A helix with glycines on its exposed face gives a binder few side chains to hold. On the biopolymer transporter ExbD from Sphingomonadales, such a patch lies among aromatic and aliphatic residues, with positive charges and a strand nearby. A nanobody binding here had to cover a greasy surface while satisfying its polar border.

The target sequence: MKKTIMPGFLFGSAALLTSCLREGQDAAQLVLNVKRDGGGCRVMLQGERVTSERLMEIGRQAKTRRAIVLHDKETPYKCIGGAVFTLQRAGINRVDVAVWDES

The starting nanobody: QVQLVESGGGLVQAGGSLRLSCAASGYISSIGGMGWYRQAPGKERELVAGILVDDGDTYYADSVKGRFTISRDNAKNTVYLQMNSLKPEDTAVYYCAALRVRRFSRFYWGQGTQVTVSS

Modelled complex:
């Protein structure tokens, strides 16, 4: 698409010219918080606790192909790796991992 | 740094088998998982199989489940991908990867090995 920028334009800009611009440019990545839960794992997706199966469903239908897995220093490695591999199985190819301590 | 060295790729006929190996060395104490990924021409790289270091749990892409097996040897520095019942659609460059999970979590990648399945 050729960008058509007119001076003072924003009411009728090039953005209005495609449905892509109506959808905006803010497809948010999936944000997971992963923590220890006894002998297992607690995985929260944007505030919703999810199982591996639910995460697969959400990942397969997501508009984004990006995710970040947040964990604290107490999170078992298996919980982190499991979340990462599950996202990737679902087609979320760009998964970042970061330590986030909420204390 | 983590270094990953792949071996075992090649040309094989459909229905055949191939075994990939990946040796990890260097700063490996905080690796949480290792896996195999593949990239076919014109496609994005995708997970094929993953294995967790802690408990050995495995993960497979749906397209390879039942045909491929990821395993890790007792030395814990080498992972394998046994590929059986190969199909032409399995043709790709296969990459070994390791996920380091400490303070600055990141993926480390091997150089890739070509697997070509002829019909």

All structures and binding changes here were computed, not measured, with each outcome reflecting how a structure predictor rated the variant's interface. Numbering is sequential along each chain and follows no antibody scheme.

In the starting design, the first lead, CDR2 covered the target helix around Gly81, Gly82 and Phe85, while CDR3 reached target Tyr77, Ile80, Val84 and Val97. The framework supplied hydrogen bonds and salt bridges.

The first step, Tyr59→Phe/Arg102→Phe, was predicted to be severely damaging. Binder Tyr59 had rested against target Gly82, Phe85 and Arg89, and binder Arg102 against target Tyr77. The variant could not be placed reliably, so its contacts were unknown. Phenylalanine removed only a hydroxyl at position 59, but either mutation could have been responsible.

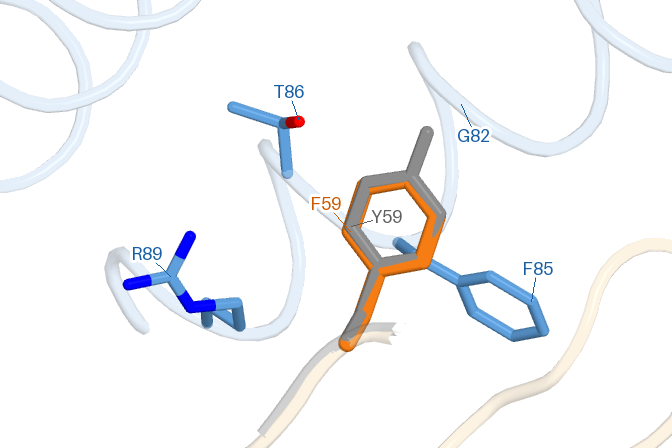
Tyr59→Phe with target Gly82, Phe85 and Arg89, showing the old side chain in gray, the new in orange and target residues in blue. Only one of the repeated predictions is pictured each time, with dashes for its possible hydrogen bonds; the description keeps to bonds found in a majority of the models.

With Gly50→Phe/Arg102→Ile, predicted affinity fell sharply. Binder Gly50 had only grazed target Phe85, and a ring there may have crowded the helix. The arginine beside target Tyr77 was replaced too, and no dependable complex emerged to separate the effects.

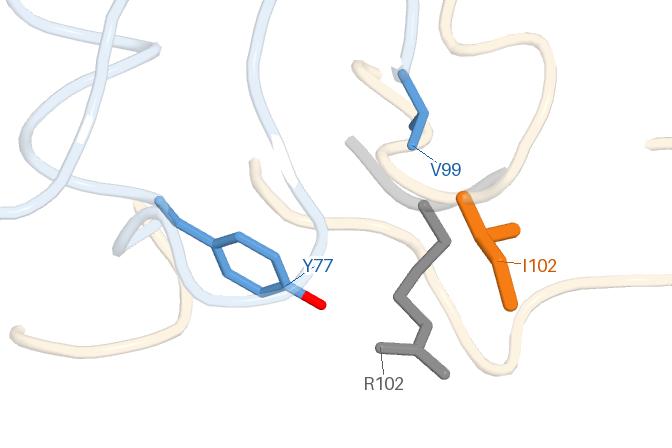
Arg102→Ile with target Tyr77 and Val99.

Ile51→Gln/Tyr59→Pro brought a large drop in predicted affinity and left the binding position uncertain. Binder Ile51 had scarcely met target Phe85, so glutamine may have disturbed the nanobody's own packing. Proline removed the ring lying on the target helix and could have distorted the binder's backbone.

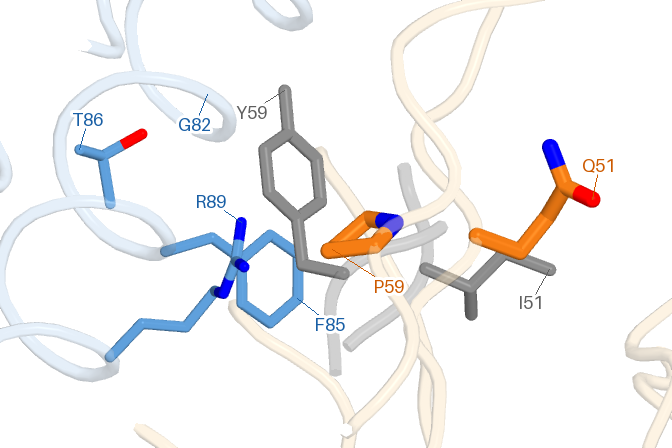
Ile51→Gln/Tyr59→Pro with target Gly82, Phe85 and Arg89.

Next came Tyr59→Gln/Ser105→Thr, predicted to be highly damaging. Threonine added a methyl where binder Ser105 had met target Val97, while glutamine replaced a flat ring with a flexible polar chain. Losing the ring seemed the likelier cause, though there was no trustworthy structure to check.

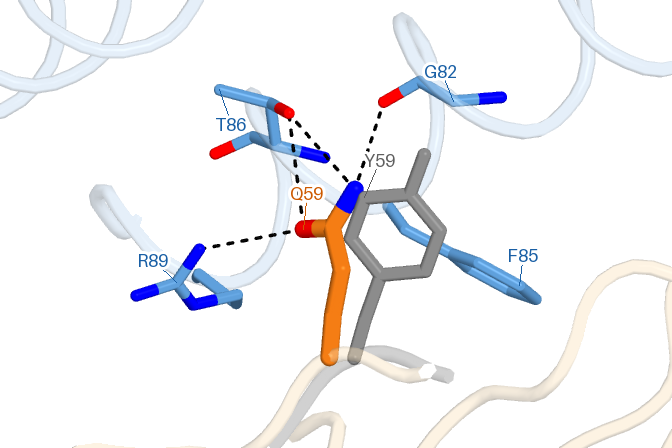
Tyr59→Gln beside target Gly82, Phe85 and Arg89.

Predicted affinity also plunged for Tyr59→Val/Arg102→Ile, which found no convincing fit. Valine was hydrophobic but perhaps too short to span target Gly82, Phe85 and Arg89. Isoleucine's effect beside target Tyr77 again went unseparated, and the starting design remained the current lead.

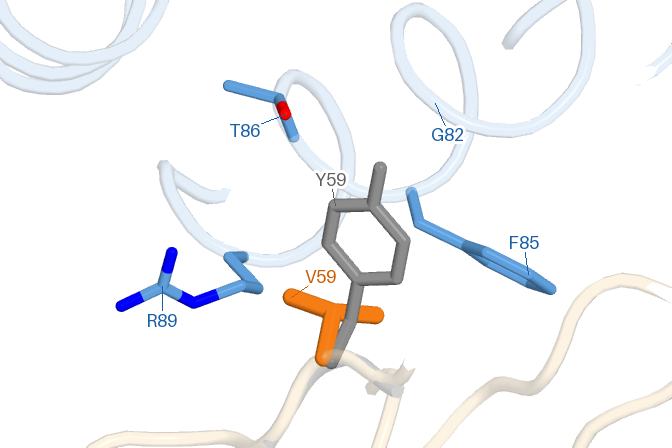
Tyr59→Val, overlaid on the earlier pose, with target Gly82, Phe85 and Arg89.

Arg102→Gly/Phe104→Ile was predicted to be advantageous, and both mutations entered the current lead. Binder position 102 gave up its packing against target Tyr77 and merely brushed target His71, while position 104 had no persistent contact before or after. The contacts did not explain the gain, though glycine may have let CDR3 bend more comfortably.

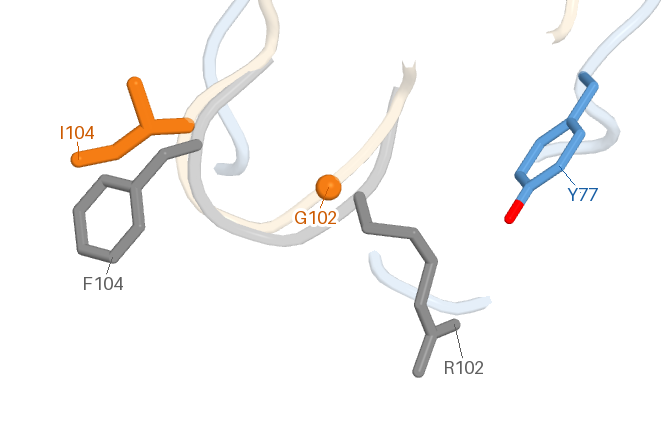
Arg102→Gly/Phe104→Ile with target Tyr77.

After Val101→Ile/Phe107→Trp, predicted affinity rose, making this variant the current lead. Binder Ile101 kept valine's packing against target Tyr77 and Ile80, and its backbone now hydrogen-bonded to Tyr77. Binder Trp107 still covered target Val84 and added a hydrogen bond to the backbone of target Val95. Tryptophan's ring has an NH donor that phenylalanine lacks, which plausibly suited a greasy spot beside a strand, but either mutation could have supplied the gain.

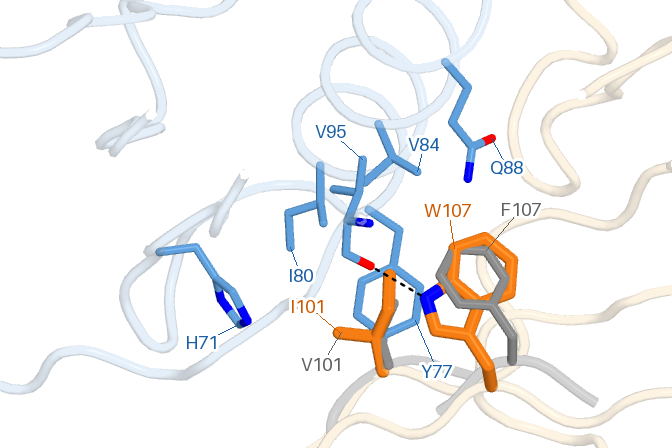
Val101→Ile/Phe107→Trp with target Tyr77, Ile80, Val84 and Val95.

Leu52→Gln/Gly102→Arg sent predicted affinity steeply down, with no reliable placement. Binder Leu52 had lain across target Lys78, Gly81 and Phe85, where a polar amide may have been costly to bury. Restoring arginine also reversed part of an earlier favorable step.

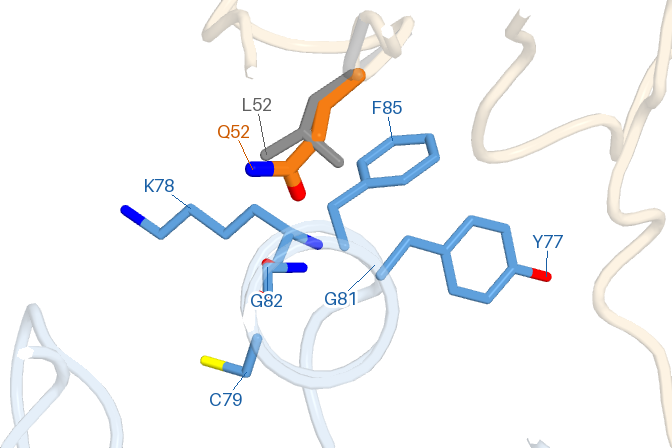
Leu52→Gln, overlaid on the earlier pose, with target Lys78, Gly81 and Phe85.

Gly32→Leu/Leu52→Pro was likewise predicted to be very damaging, and its new contacts could not be established. Binder Gly32 had only skimmed target Tyr77. Replacing it may have strained CDR1, while proline took away the leucine covering the helix and probably stiffened CDR2.

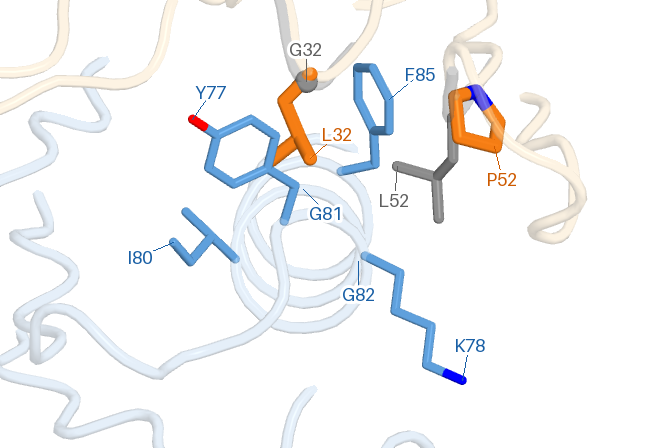
Gly32→Leu/Leu52→Pro, overlaid on the earlier pose, with target Tyr77, Lys78, Gly81 and Phe85.

For Met34→Tyr/Ser105→Leu, predicted affinity fell, though less drastically. Binder Leu105 reached target Val84 as well as Val97, and position 34 stayed at the fringe of target Phe85. Elsewhere, CDR3 gained contacts with target His71 and Val99, but binder Ser30, Arg45 and Leu99 lost theirs with target Tyr77, Asn93 and Val97, respectively. The added bulk seemed to rearrange the interface at a net cost.

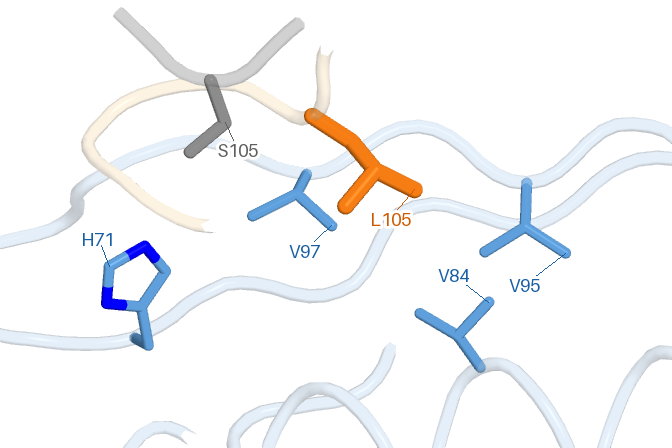
Ser105→Leu with target His71, Val84, Val95 and Val97.

The step Gly33→Arg/Arg103→Leu was predicted to be strongly damaging and gave no credible complex. The original binder residues had only lightly touched target Phe85 and Val99, respectively. A long cation at position 33 may have fitted poorly near target Lys78, although the CDR3 change could also have mattered.

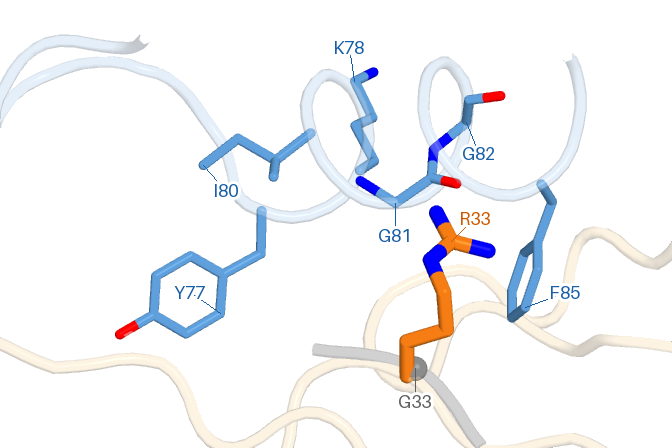
Gly33→Arg, overlaid on the earlier pose, with target Lys78, Gly81 and Phe85.

Asp54→Ser/Ile101→Val lowered predicted affinity greatly. The shorter serine lost aspartate's hydrogen bond to the backbone of target Lys78. Binder Val101 still lay against target Tyr77 and Ile80 but no longer hydrogen-bonded to Tyr77, and the bond from binder Trp107 to target Val95 vanished too. These small trims apparently loosened polar contacts across the site.

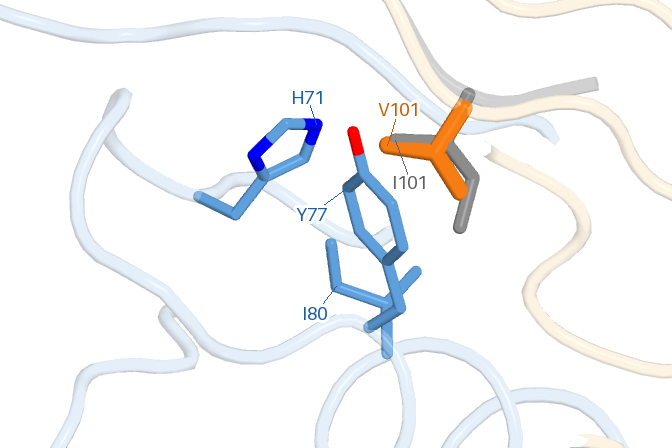
Ile101→Val with target His71, Tyr77 and Ile80.

Gly50→Trp/Tyr59→Trp caused another steep fall in predicted affinity, leaving the arrangement unresolved. Both binder positions had bordered target Phe85, glycine loosely and tyrosine closely, and there was probably too little room for such large rings together.

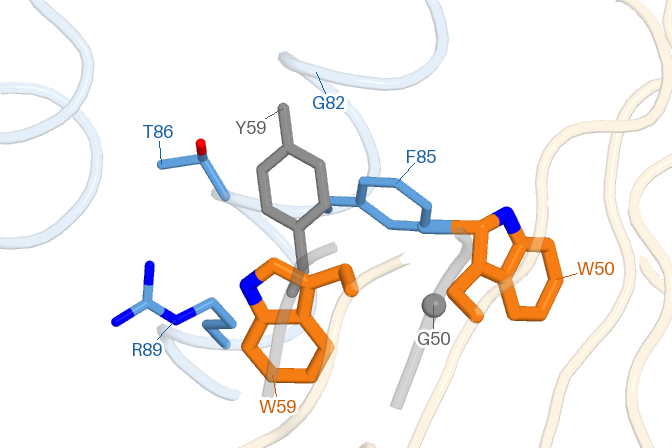
Gly50→Trp/Tyr59→Trp with target Gly82, Phe85 and Arg89.

Leu52→Phe/Asp54→Val was predicted to be severely damaging, with no dependable binding geometry. Phenylalanine may have been too bulky for leucine's place over target Gly81, and valine's side chain could not replace the hydrogen bond to the backbone of target Lys78.

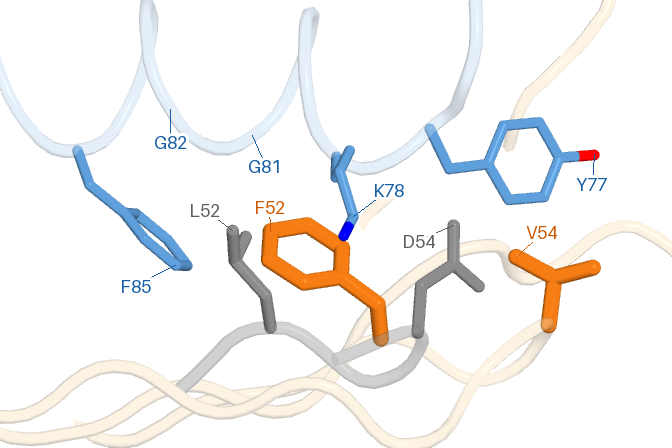
Leu52→Phe/Asp54→Val with target Lys78, Gly81 and Phe85.

With Gly33→Gln/Arg100→Lys, predicted affinity rose, and the pair joined the current lead. Where glycine had hardly reached target Phe85, binder Gln33 nestled against both Val84 and Phe85. Position 100 made no lasting contact in either form. Binder Arg103 and Ser105 gained backbone-to-backbone hydrogen bonds with target Val99 and Val97, as in a β-sheet, while binder Arg45 lost its backbone bond to target Asn93. Neutral glutamine may have filled a gap, but its effect was not isolated from lysine's.

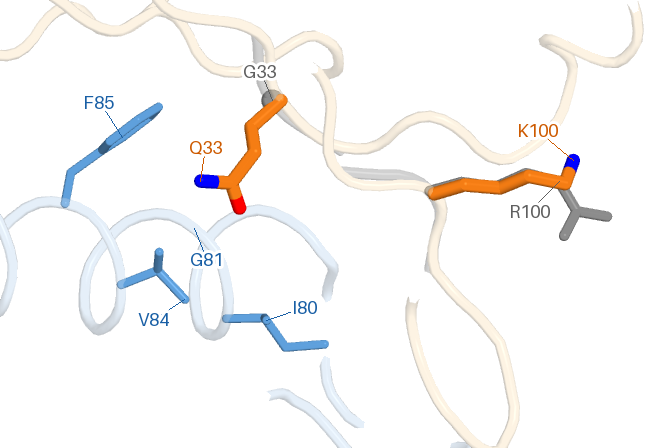
Gly33→Gln/Arg100→Lys with target Ile80, Gly81, Val84 and Phe85.

Leu99→Ile/Ile104→Val made predicted affinity fall heavily, and the variant could not be positioned with confidence. Binder Leu99 had leaned on target Val97, whereas Ile104 had only brushed target Val97 and Ala98. Moving the side chain's branch closer to the backbone at position 99 may have spoiled a close fit, though the contacts did not explain so large a loss.

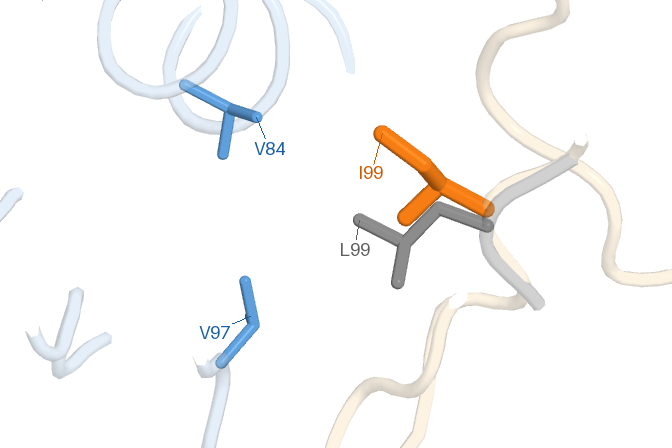
Leu99→Ile, overlaid on the earlier pose, with target Val84 and Val97.

The best design therefore carried Gly33→Gln/Arg100→Lys/Val101→Ile/Arg102→Gly/Phe104→Ile/Phe107→Trp. Its interface was confidently modelled, and its predicted affinity stood far above the starting design's.

The final sequence: QVQLVESGGGLVQAGGSLRLSCAASGYISSIGQMGWYRQAPGKERELVAGILVDDGDTYYADSVKGRFTISRDNAKNTVYLQMNSLKPEDTAVYYCAALKIGRISRWYWGQGTQVTVSS

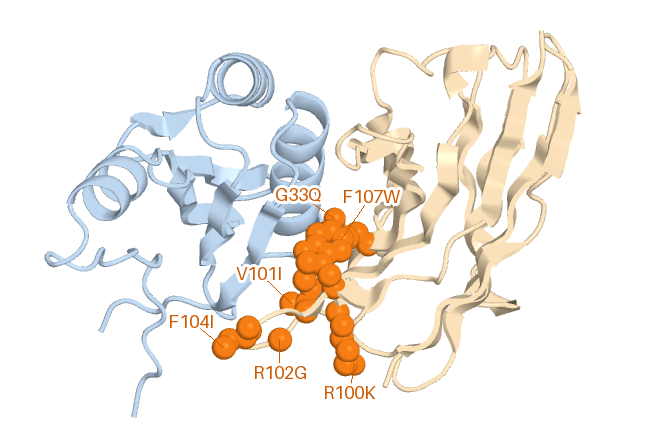
The final complex, with the target pale blue, the binder pale orange and side chains that differ from the start as orange spheres.

Overall, the predictions favored a binder that covered the target helix with closely fitting side chains: Leu52 over target Gly81, Tyr59 across target Gly82, Phe85 and Arg89, and neutral Gln33 against target Val84 and Phe85. In CDR3, they favored aliphatic Ile101 by target Tyr77 and Ile80, Leu99 on target Val97, a small residue at 102, and Trp107 for both packing and hydrogen bonding, with the backbone at 103 and 105 paired to the target strand. The framework, never varied, served the polar border, with binder Tyr37 bonding to target Gln88, Glu44 to target Asn93, and acidic Asp62 to target Arg60 and Arg89.

The predictions disfavored variants that replaced binder Leu52, Asp54 or Tyr59, put large rings at position 50, or carried arginine at 33 or isoleucine at 99. Because mutations always came in pairs, each single-position preference remained an inference.